Student: The target is LSm6, the U6 snRNA-associated Sm-like protein. Its sequence is: MSRKEALSQFINQIHGRPVAVKLNNGVDYRGVLACLDGYMNICLEQTEEYVNGQLKNKYGDAFIRGNNVLYISTQKRRV
The binder is an antibody Fv, numbered sequentially along each chain, and this is the starting parent sequence: VH: QVQLVQSGAEVKKPGSSVKVSCKASGYAIKDYFAHWVRQAPGQGLEWIGYILLSADYVEYNQKFKDKATITADESTNTAYMELSSLRSEDTAVYYCARLKVYGAYWGQGTLVTVSS VL: DIQMTQSPSTLSASVGDRVTITCSASSSLNFIHWYQQKPGKAPKLLIYTTSSLQSGVPARFSGSGSGTEFTLTISSLQPDDFATYYCHQPQFIPFTFGQGTKVEVK

Structure prediction before any mutation:
């Protein structure tokens, strides 16, 4: 299984969930994972941008090019 | 309240073009994907493509890439879809929509009829 | 492209019947949406993320499934429920709909 195939399977499993997307430049985007295209580009909903742990911007929907992504992690929902 | 209001029905001749508008209210259209979906008479729903104006990003279903051009105008809070080189097979209701993981908003639809 | 195939294409039913519509995806999905559409109207979202009821939708509607197989159930059909139903995958571009299931009076 290629690295691209493994990543696609992981993202499919977390589709529709709150995630954090860390970019190579250190910026952190948090939102709901809405879609994935064939180039590992990512769509988010209810998106927030954090820099050094500080909220810098809020977006509605966002599009993130896959080549800028360092990693993606789920965010645990607290009760 | 979120609302999408589309331009009125159009009757067009083959070979011409048409531009359908979709005015958003209750939110800034540049901040959310605007989707276009068509429904030919008596048939199902087909996704045409979408635009996220804030990201300068548009994507199409390959079936419609040479037929449809999707744009948006932040100043009028309006999305557009232009259909070119119209043929009778392009007769359909065209919807704009804001489609979400947790919801959806739809315009009322615009009937485009292509006849000689 | 992910093909969404609904069954049946047409369903004749009476008020009070339990109605089940299935949707089969050509590839595994995390979730789907269900829409209701009446003639001359835009589609109306009934169920999002497979099983969550949209606000204002009667409790007789329910959804279930996972992977490639999903169902919409109407526990006791009402006159307002005669309509066409579509499943929709919102996950992978191009986004796709099932061909529709028309529920009509018997």
């Amino acid at each position: 299984m290629s690295r691209k195939e493994a990543l696609s399977q992981f993202i499919n499993q977390i589709h529709g969930r709150p995630v954090a997307v860390k970019l190579n430049n250190g910026v952190d985007y948090r939102g709901v994972l809405a879609c994935l295209d064939g180039y590992m580009n990512i769509c988010l909903e209810q998106t927030e941008e954090y820099v050094n742990g500080q909220l810098k911007n809020k977006y509605g929907d966002a599009f993130i090019r896959g080549n800028n992504v360092l990693y993606i992690s789920t965010q645990k929902r607290r009760v | 309240q979120v609302q999408l209001v589309q331009s009125g029905a159009e009757v067009k001749k083959p070979g011409s073009s048409v531009k359908v508008s979709c005015k958003a209210s209750g939110y800034a259209i540049k901040d959310y994907f605007a989707h276009w979906v068509r429904q030919a008479p008596g048939q199902g729903l087909e996704w045409i493509g979408y635009i996220l104006l804030s990201a300068d990003y548009v994507e199409y279903n390959q079936k419609f890439k040479d037929k449809a051009t999707i744009t948006a105008d932040e100043s009028t809070n309006t999305a557009y879809m232009e259909l070119s080189s119209l043929r009778s097979e392009d007769t359909a209701v065209y919807y704009c929509a804001r489609l979400k993981v947790y919801g959806a908003y739809w315009g009322q639809g615009t009937l485009v009829t292509v006849s000689s | 492209d992910i093909q969404m195939t609904q069954s049946p294409s047409t369903l004749s039913a009476s008020v009070g019947d339990r109605v089940t519509i299935t949707c089969s995806a050509s590839s595994s999905l995390n979730f789907i949406h269900w829409y209701q559409q009446k003639p001359g109207k835009a589609p109306k979202l009934l169920i999002y993320t497979t099983s969550s009821l949209q606000s204002g939708v009667p409790a007789r509607f329910s959804g279930s499934g996972s992977g490639t197989e999903f169902t919409l159930t109407i526990s006791s059909l009402q006159p307002d429920d005669f309509a066409t139903y579509y499943c929709h995958q919102p996950q992978f571009i191009p986004f796709t709909f099932g061909q529709g299931t028309k529920v009509e009076v018997k």
Tutor: Everything we discuss, structures and binding effects alike, is computed by a model rather than measured. H: and L: mark the binder's chains; residues without a prefix belong to the target.

Student: The first round is L:I93L, in CDR-L3. What does the isoleucine do beforehand?
Tutor: L:I93 rests against D37 of the target. With leucine there, predicted binding is unchanged, so the parent sequence stays as it is. L:L93 touches C35 as well as D37, and neighbouring L:Q91 gains a hydrogen bond to the backbone of N12. The two side chains are similar in size and equally greasy, which probably explains the small effect.

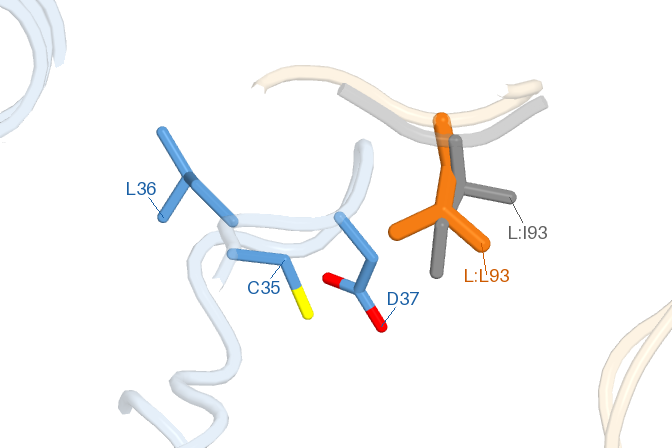
Close-up of L:I93L, with the old side chain in gray, the new one in orange and target residues C35, L36 and D37 in blue. In every panel, a dashed line is a polar contact in that particular model; a bond that most other predictions lack is treated as absent in the text.

Student: Next is H:S54T, in CDR-H2. Is that serine doing much?
Tutor: Only a little: it grazes D61. Predicted binding is again unchanged, and serine is kept. H:T54 makes the same slight contact, so the extra methyl group seems to find nothing new to hold.

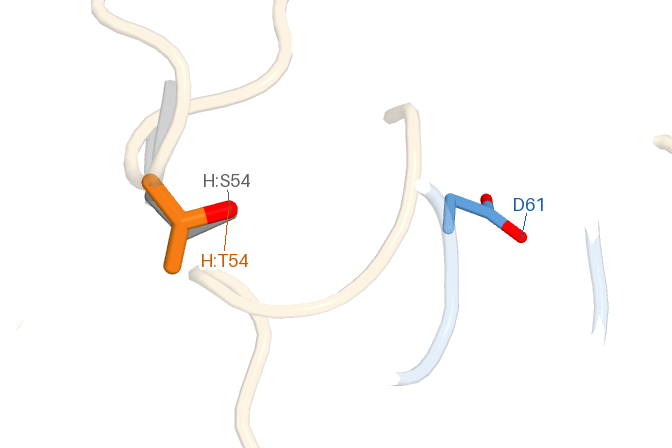
Close-up of H:S54T near target residue D61.

Student: The third round makes the same swap on the light chain, L:S28T in CDR-L1.
Tutor: L:S28 sits at the margin, lightly touching N12. The change leaves predicted binding unchanged, and the parent sequence keeps its serine. L:T28 has no lasting contact with the target, which suggests that the original touch was worth little.

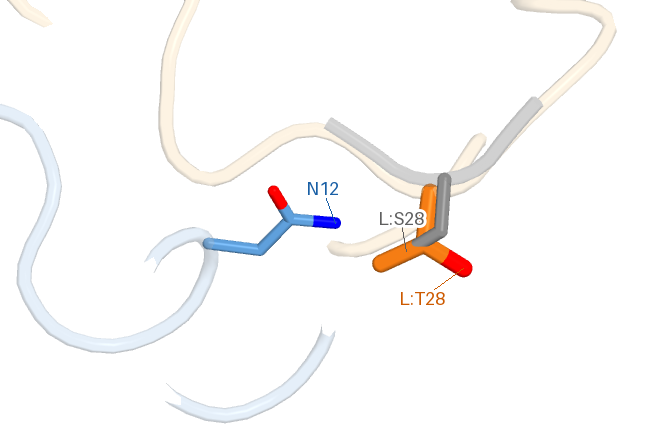
Close-up of L:S28T near target residue N12.

Student: Now H:Y57V, in CDR-H2. The tyrosine lies against F63. What happens when a large aromatic becomes a small aliphatic?
Tutor: Predicted binding is improved, and H:V57 enters the parent sequence. Valine still covers F63, while H:F33 now reaches A62 and F63 and H:Y50 reaches C43. A likely reading is that the smaller greasy side chain keeps the apolar contact and lets its neighbours sit closer.

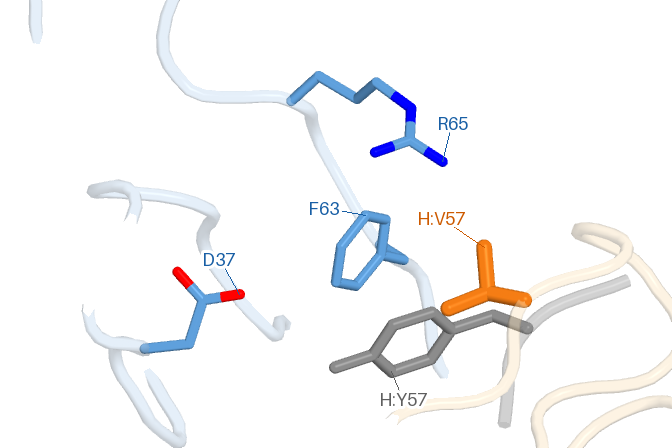
Close-up of H:Y57V with target residues D37, F63 and R65.

Student: The following round is H:K100R, in CDR-H3. Both residues are positively charged. What is nearby?
Tutor: The acidic E45, which H:K100 only brushes. With arginine, predicted binding is reduced, so lysine stays. Yet H:R100 lies against E45 and forms salt bridges with both E45 and D61. H:V101 does lose its contact with G16, but the contacts as a whole don't explain the drop. New salt bridges evidently don't guarantee a better prediction.

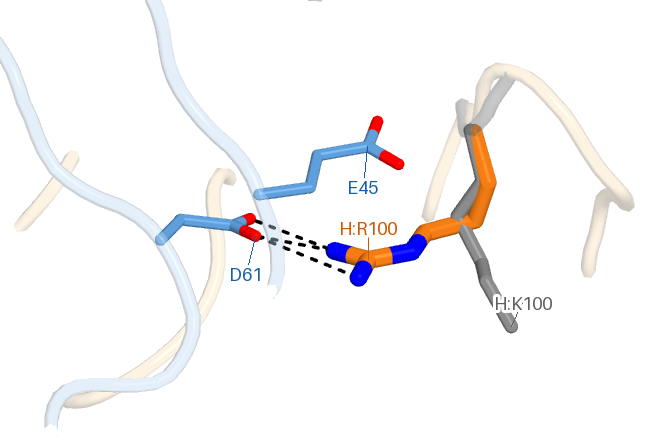
Close-up of H:K100R with target residues E45 and D61.

Student: L:S28 comes up again, this time as L:S28G.
Tutor: The serine still has only its light touch on N12. Removing the side chain leaves predicted binding unchanged, and the change is not carried forward. L:G28 grazes N12 much as before, though L:Q91 loses its own contact with that residue. Neither threonine nor glycine matters here, so the side chain at this spot appears to count for little.

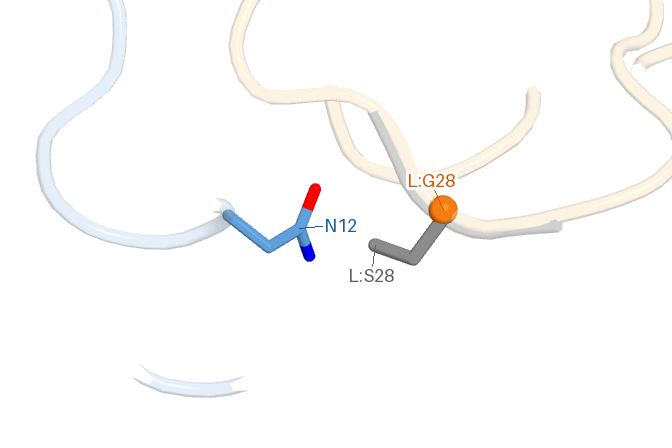
Close-up of L:S28G near target residue N12.

Student: Then L:P90N, in CDR-L3. What does a proline contribute there?
Tutor: Its backbone hydrogen-bonds to H15. Predicted binding is improved by the change, and L:N90 joins the parent sequence. The gain is hard to read from the contacts: that hydrogen bond disappears, and asparagine only skims H15, A34 and C35. Elsewhere, H:Y102 picks up G16 while H:V101 loses it, and L:Q91 loses N12. Perhaps a modest polar side chain simply suits this spot.

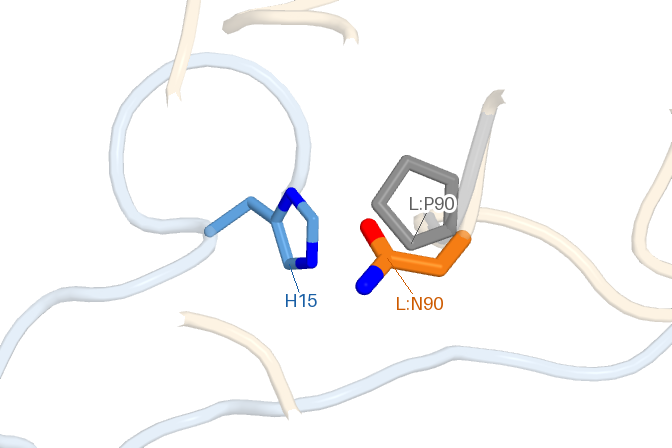
Close-up of L:P90N beside target residue H15.

Student: The same position changes again with L:N90F. The asparagine has those light touches on H15, A34 and C35. How does a large aromatic do?
Tutor: Predicted binding is greatly reduced, and asparagine is retained. L:F90 restores the backbone hydrogen bond to H15, and H:Y102 trades G16 for V32. Meanwhile L:I93 loses C35 and L36. Phenylalanine is much bulkier than asparagine, so it probably disturbs the packing of the loop around it. The backbone hydrogen bond clearly isn't enough to rescue the prediction.

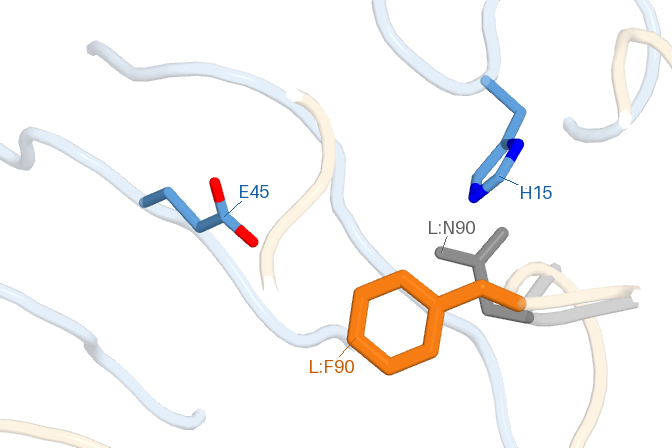
Close-up of L:N90F with target residues H15 and E45.

Student: Next door is L:Q91L. What does the glutamine hold?
Tutor: Quite a lot. It hydrogen-bonds to N12 and H15, lies against H15, and pairs backbone to backbone with L36.
Student: So leucine gives up the side chain's hydrogen bonds?
Tutor: It does, and predicted binding is improved; L:L91 is carried forward. The backbone pairing with L36 survives, and leucine now touches I11, N12, H15 and C35. L:N30 loses a hydrogen bond to the backbone of H15, and L:F31 loses G16. The likely reason for the gain is that a greasy side chain suits the apolar surface offered by I11 and C35.

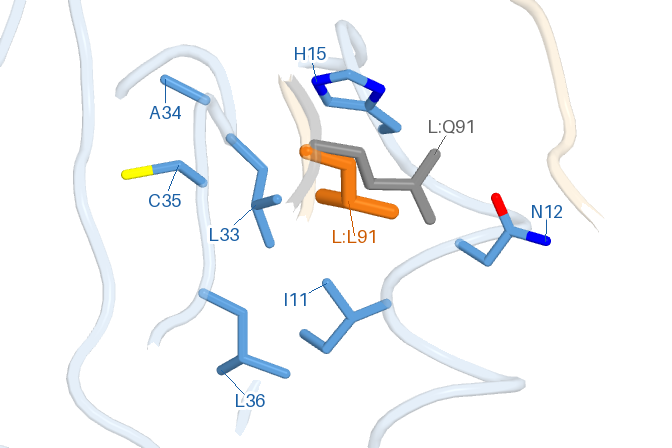
Close-up of L:Q91L among target residues I11, N12, H15, L33, A34, C35 and L36.

Student: The next round tests that position with a polar ring, L:L91H. The leucine spans I11, N12, H15 and C35.
Tutor: Predicted binding is reduced, and leucine stays. L:H91 keeps the backbone pairing with L36, but its side chain touches only H15. L:N30 and L:F31 recover the contacts they lost in the previous round, while H:F33 loses F63 and H:Y102 loses G16. This fits the same inference: histidine is more polar and gives up the contact with I11 and C35.

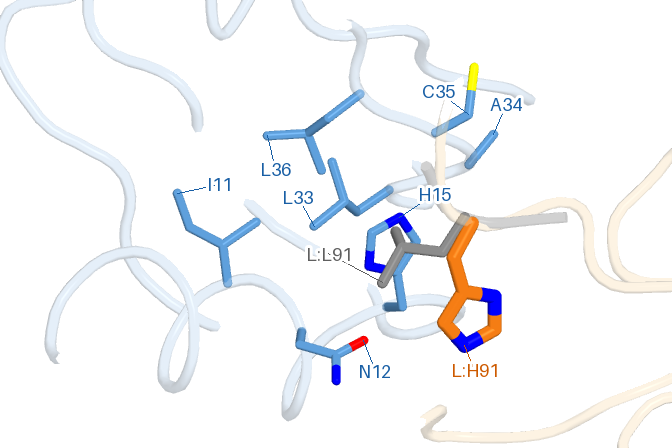
Close-up of L:L91H among target residues I11, N12, H15, L33, A34, C35 and L36.

Student: Now L:N30T, in CDR-L1. What does the asparagine do in the current parent sequence?
Tutor: It lies against N12, and its backbone hydrogen-bonds to that residue. Predicted binding is unchanged with threonine, so asparagine remains. L:T30 keeps both contacts and adds side-chain hydrogen bonds to N12. Both residues are small and polar, and the added bonds bring no predicted benefit.

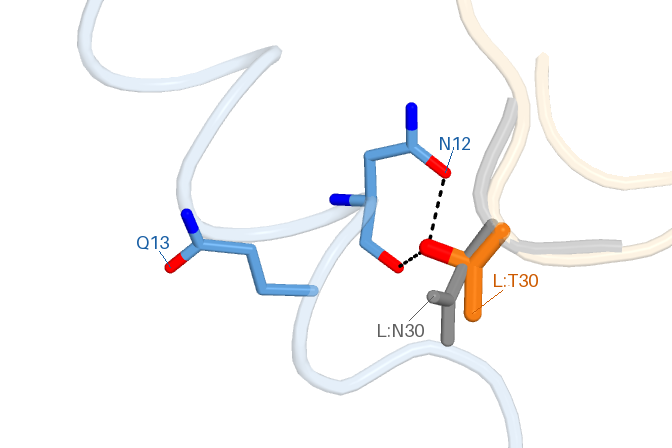
Close-up of L:N30T with target residues N12 and Q13.

Student: H:E59T, in CDR-H2, removes a negative charge. Isn't there an acidic residue close by?
Tutor: Yes, H:E59 rests against D37, so two like charges sit near each other. Even so, predicted binding is unchanged, and glutamate is kept. H:T59 makes no lasting contact with the target. Relief from the repulsion may be offset by the lost contact, though the prediction can't separate the two.

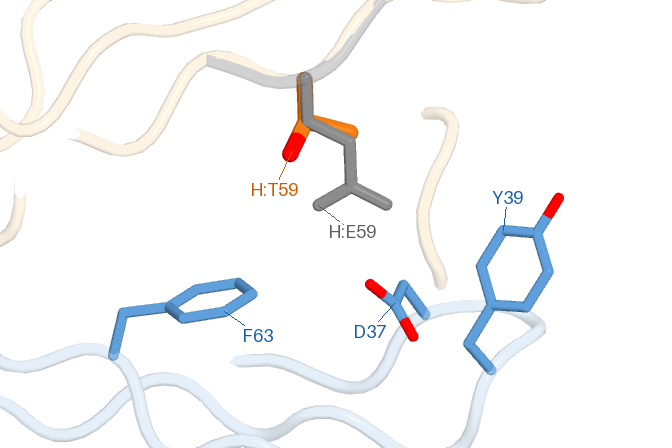
Close-up of H:E59T with target residues D37, Y39 and F63.

Student: H:Y102F, in CDR-H3, takes away just a hydroxyl. What was it doing?
Tutor: The tyrosine's side chain hydrogen-bonds to the backbone of G16 and also lies against that glycine. Predicted binding is unchanged without the hydroxyl, and tyrosine stays. H:F102 keeps the contact with G16 but not the hydrogen bond. The aromatic ring seems to supply most of what matters here.

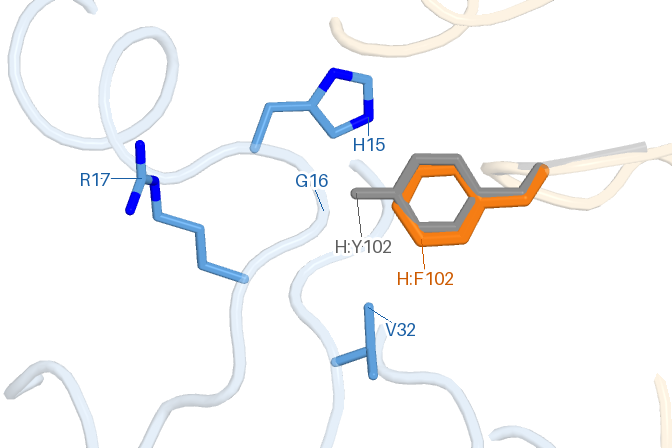
Close-up of H:Y102F with target residues H15, G16, R17 and V32.

Student: L:F31Q, in CDR-L1, goes the other way, from aromatic to polar.
Tutor: L:F31 rests against H15. The swap leaves predicted binding unchanged, and phenylalanine is retained. L:Q31 still touches H15 and adds a hydrogen bond to it. Histidine can accommodate either an aromatic or a polar partner, which probably explains the tolerance.

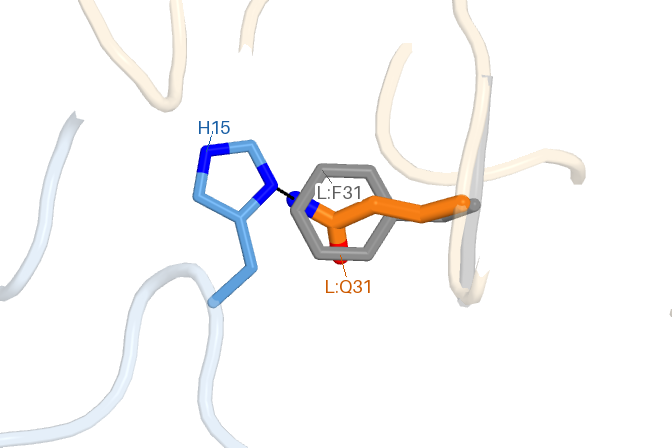
Close-up of L:F31Q beside target residue H15.

Student: Back to CDR-H3 with H:K100Y. The lysine still only brushes E45. Does losing its charge matter?
Tutor: Apparently not: predicted binding is unchanged, and lysine stays. H:Y100 brushes E45 just as lightly, and H:V101 gains G16. The lysine's charge, next to an acidic residue but without a firm contact, seems to add little.

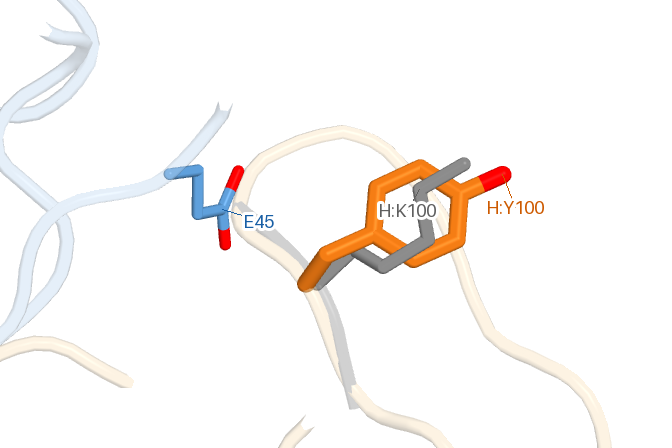
Close-up of H:K100Y near target residue E45.

Student: The next round is H:S54A, at the serine that grazes D61.
Tutor: Predicted binding is unchanged, and the parent sequence keeps serine. H:A54 has no lasting contact with the target. As with threonine, changing this side chain has no visible effect, so the touch on D61 is probably incidental.

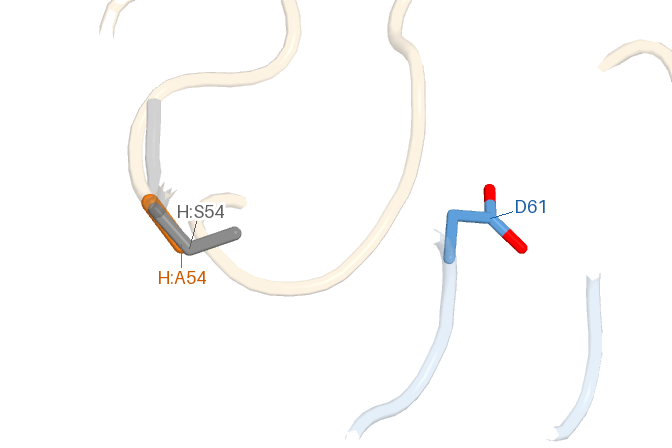
Close-up of H:S54A near target residue D61.

Student: Which sequence stands at the end?
Tutor: The one carrying H:Y57V, L:P90N and L:Q91L, whose predicted binding is greatly improved over the starting design: VH: QVQLVQSGAEVKKPGSSVKVSCKASGYAIKDYFAHWVRQAPGQGLEWIGYILLSADVVEYNQKFKDKATITADESTNTAYMELSSLRSEDTAVYYCARLKVYGAYWGQGTLVTVSS VL: DIQMTQSPSTLSASVGDRVTITCSASSSLNFIHWYQQKPGKAPKLLIYTTSSLQSGVPARFSGSGSGTEFTLTISSLQPDDFATYYCHQNLFIPFTFGQGTKVEVK

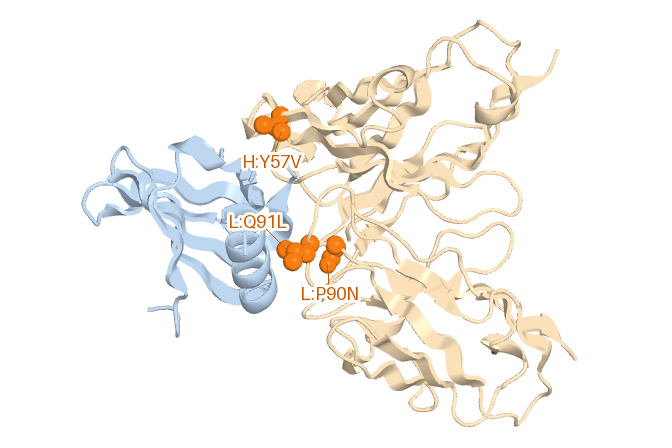
The whole final complex, with the target in pale blue, the binder in pale orange and the changed side chains as orange spheres.

Student: So what does this target want from a binder?
Tutor: The predictions favor greasy side chains at the centre of the contact. At L:91, leucine across I11 and C35 is preferred to glutamine or histidine. At H:57, valine against F63 is preferred to tyrosine. L:93 accepts isoleucine or leucine, and H:102 needs its aromatic ring more than its hydroxyl.

At L:90, asparagine is favored over proline, and a bulky phenylalanine is the change to avoid most. At H:100, arginine is best avoided despite its salt bridges, while lysine and tyrosine do equally well. The edge is forgiving: the changes tried at H:54, H:59, L:28, L:30 and L:31 make no predicted difference.

H:F33, H:L52, H:V101, L:F92 and L:F95 also line the modelled interface, but none was varied, so their importance is only suggested by their contacts. The broader lesson is that an added hydrogen bond or salt bridge isn't a gain in itself; here, a side chain's fit and greasiness often seem to matter more.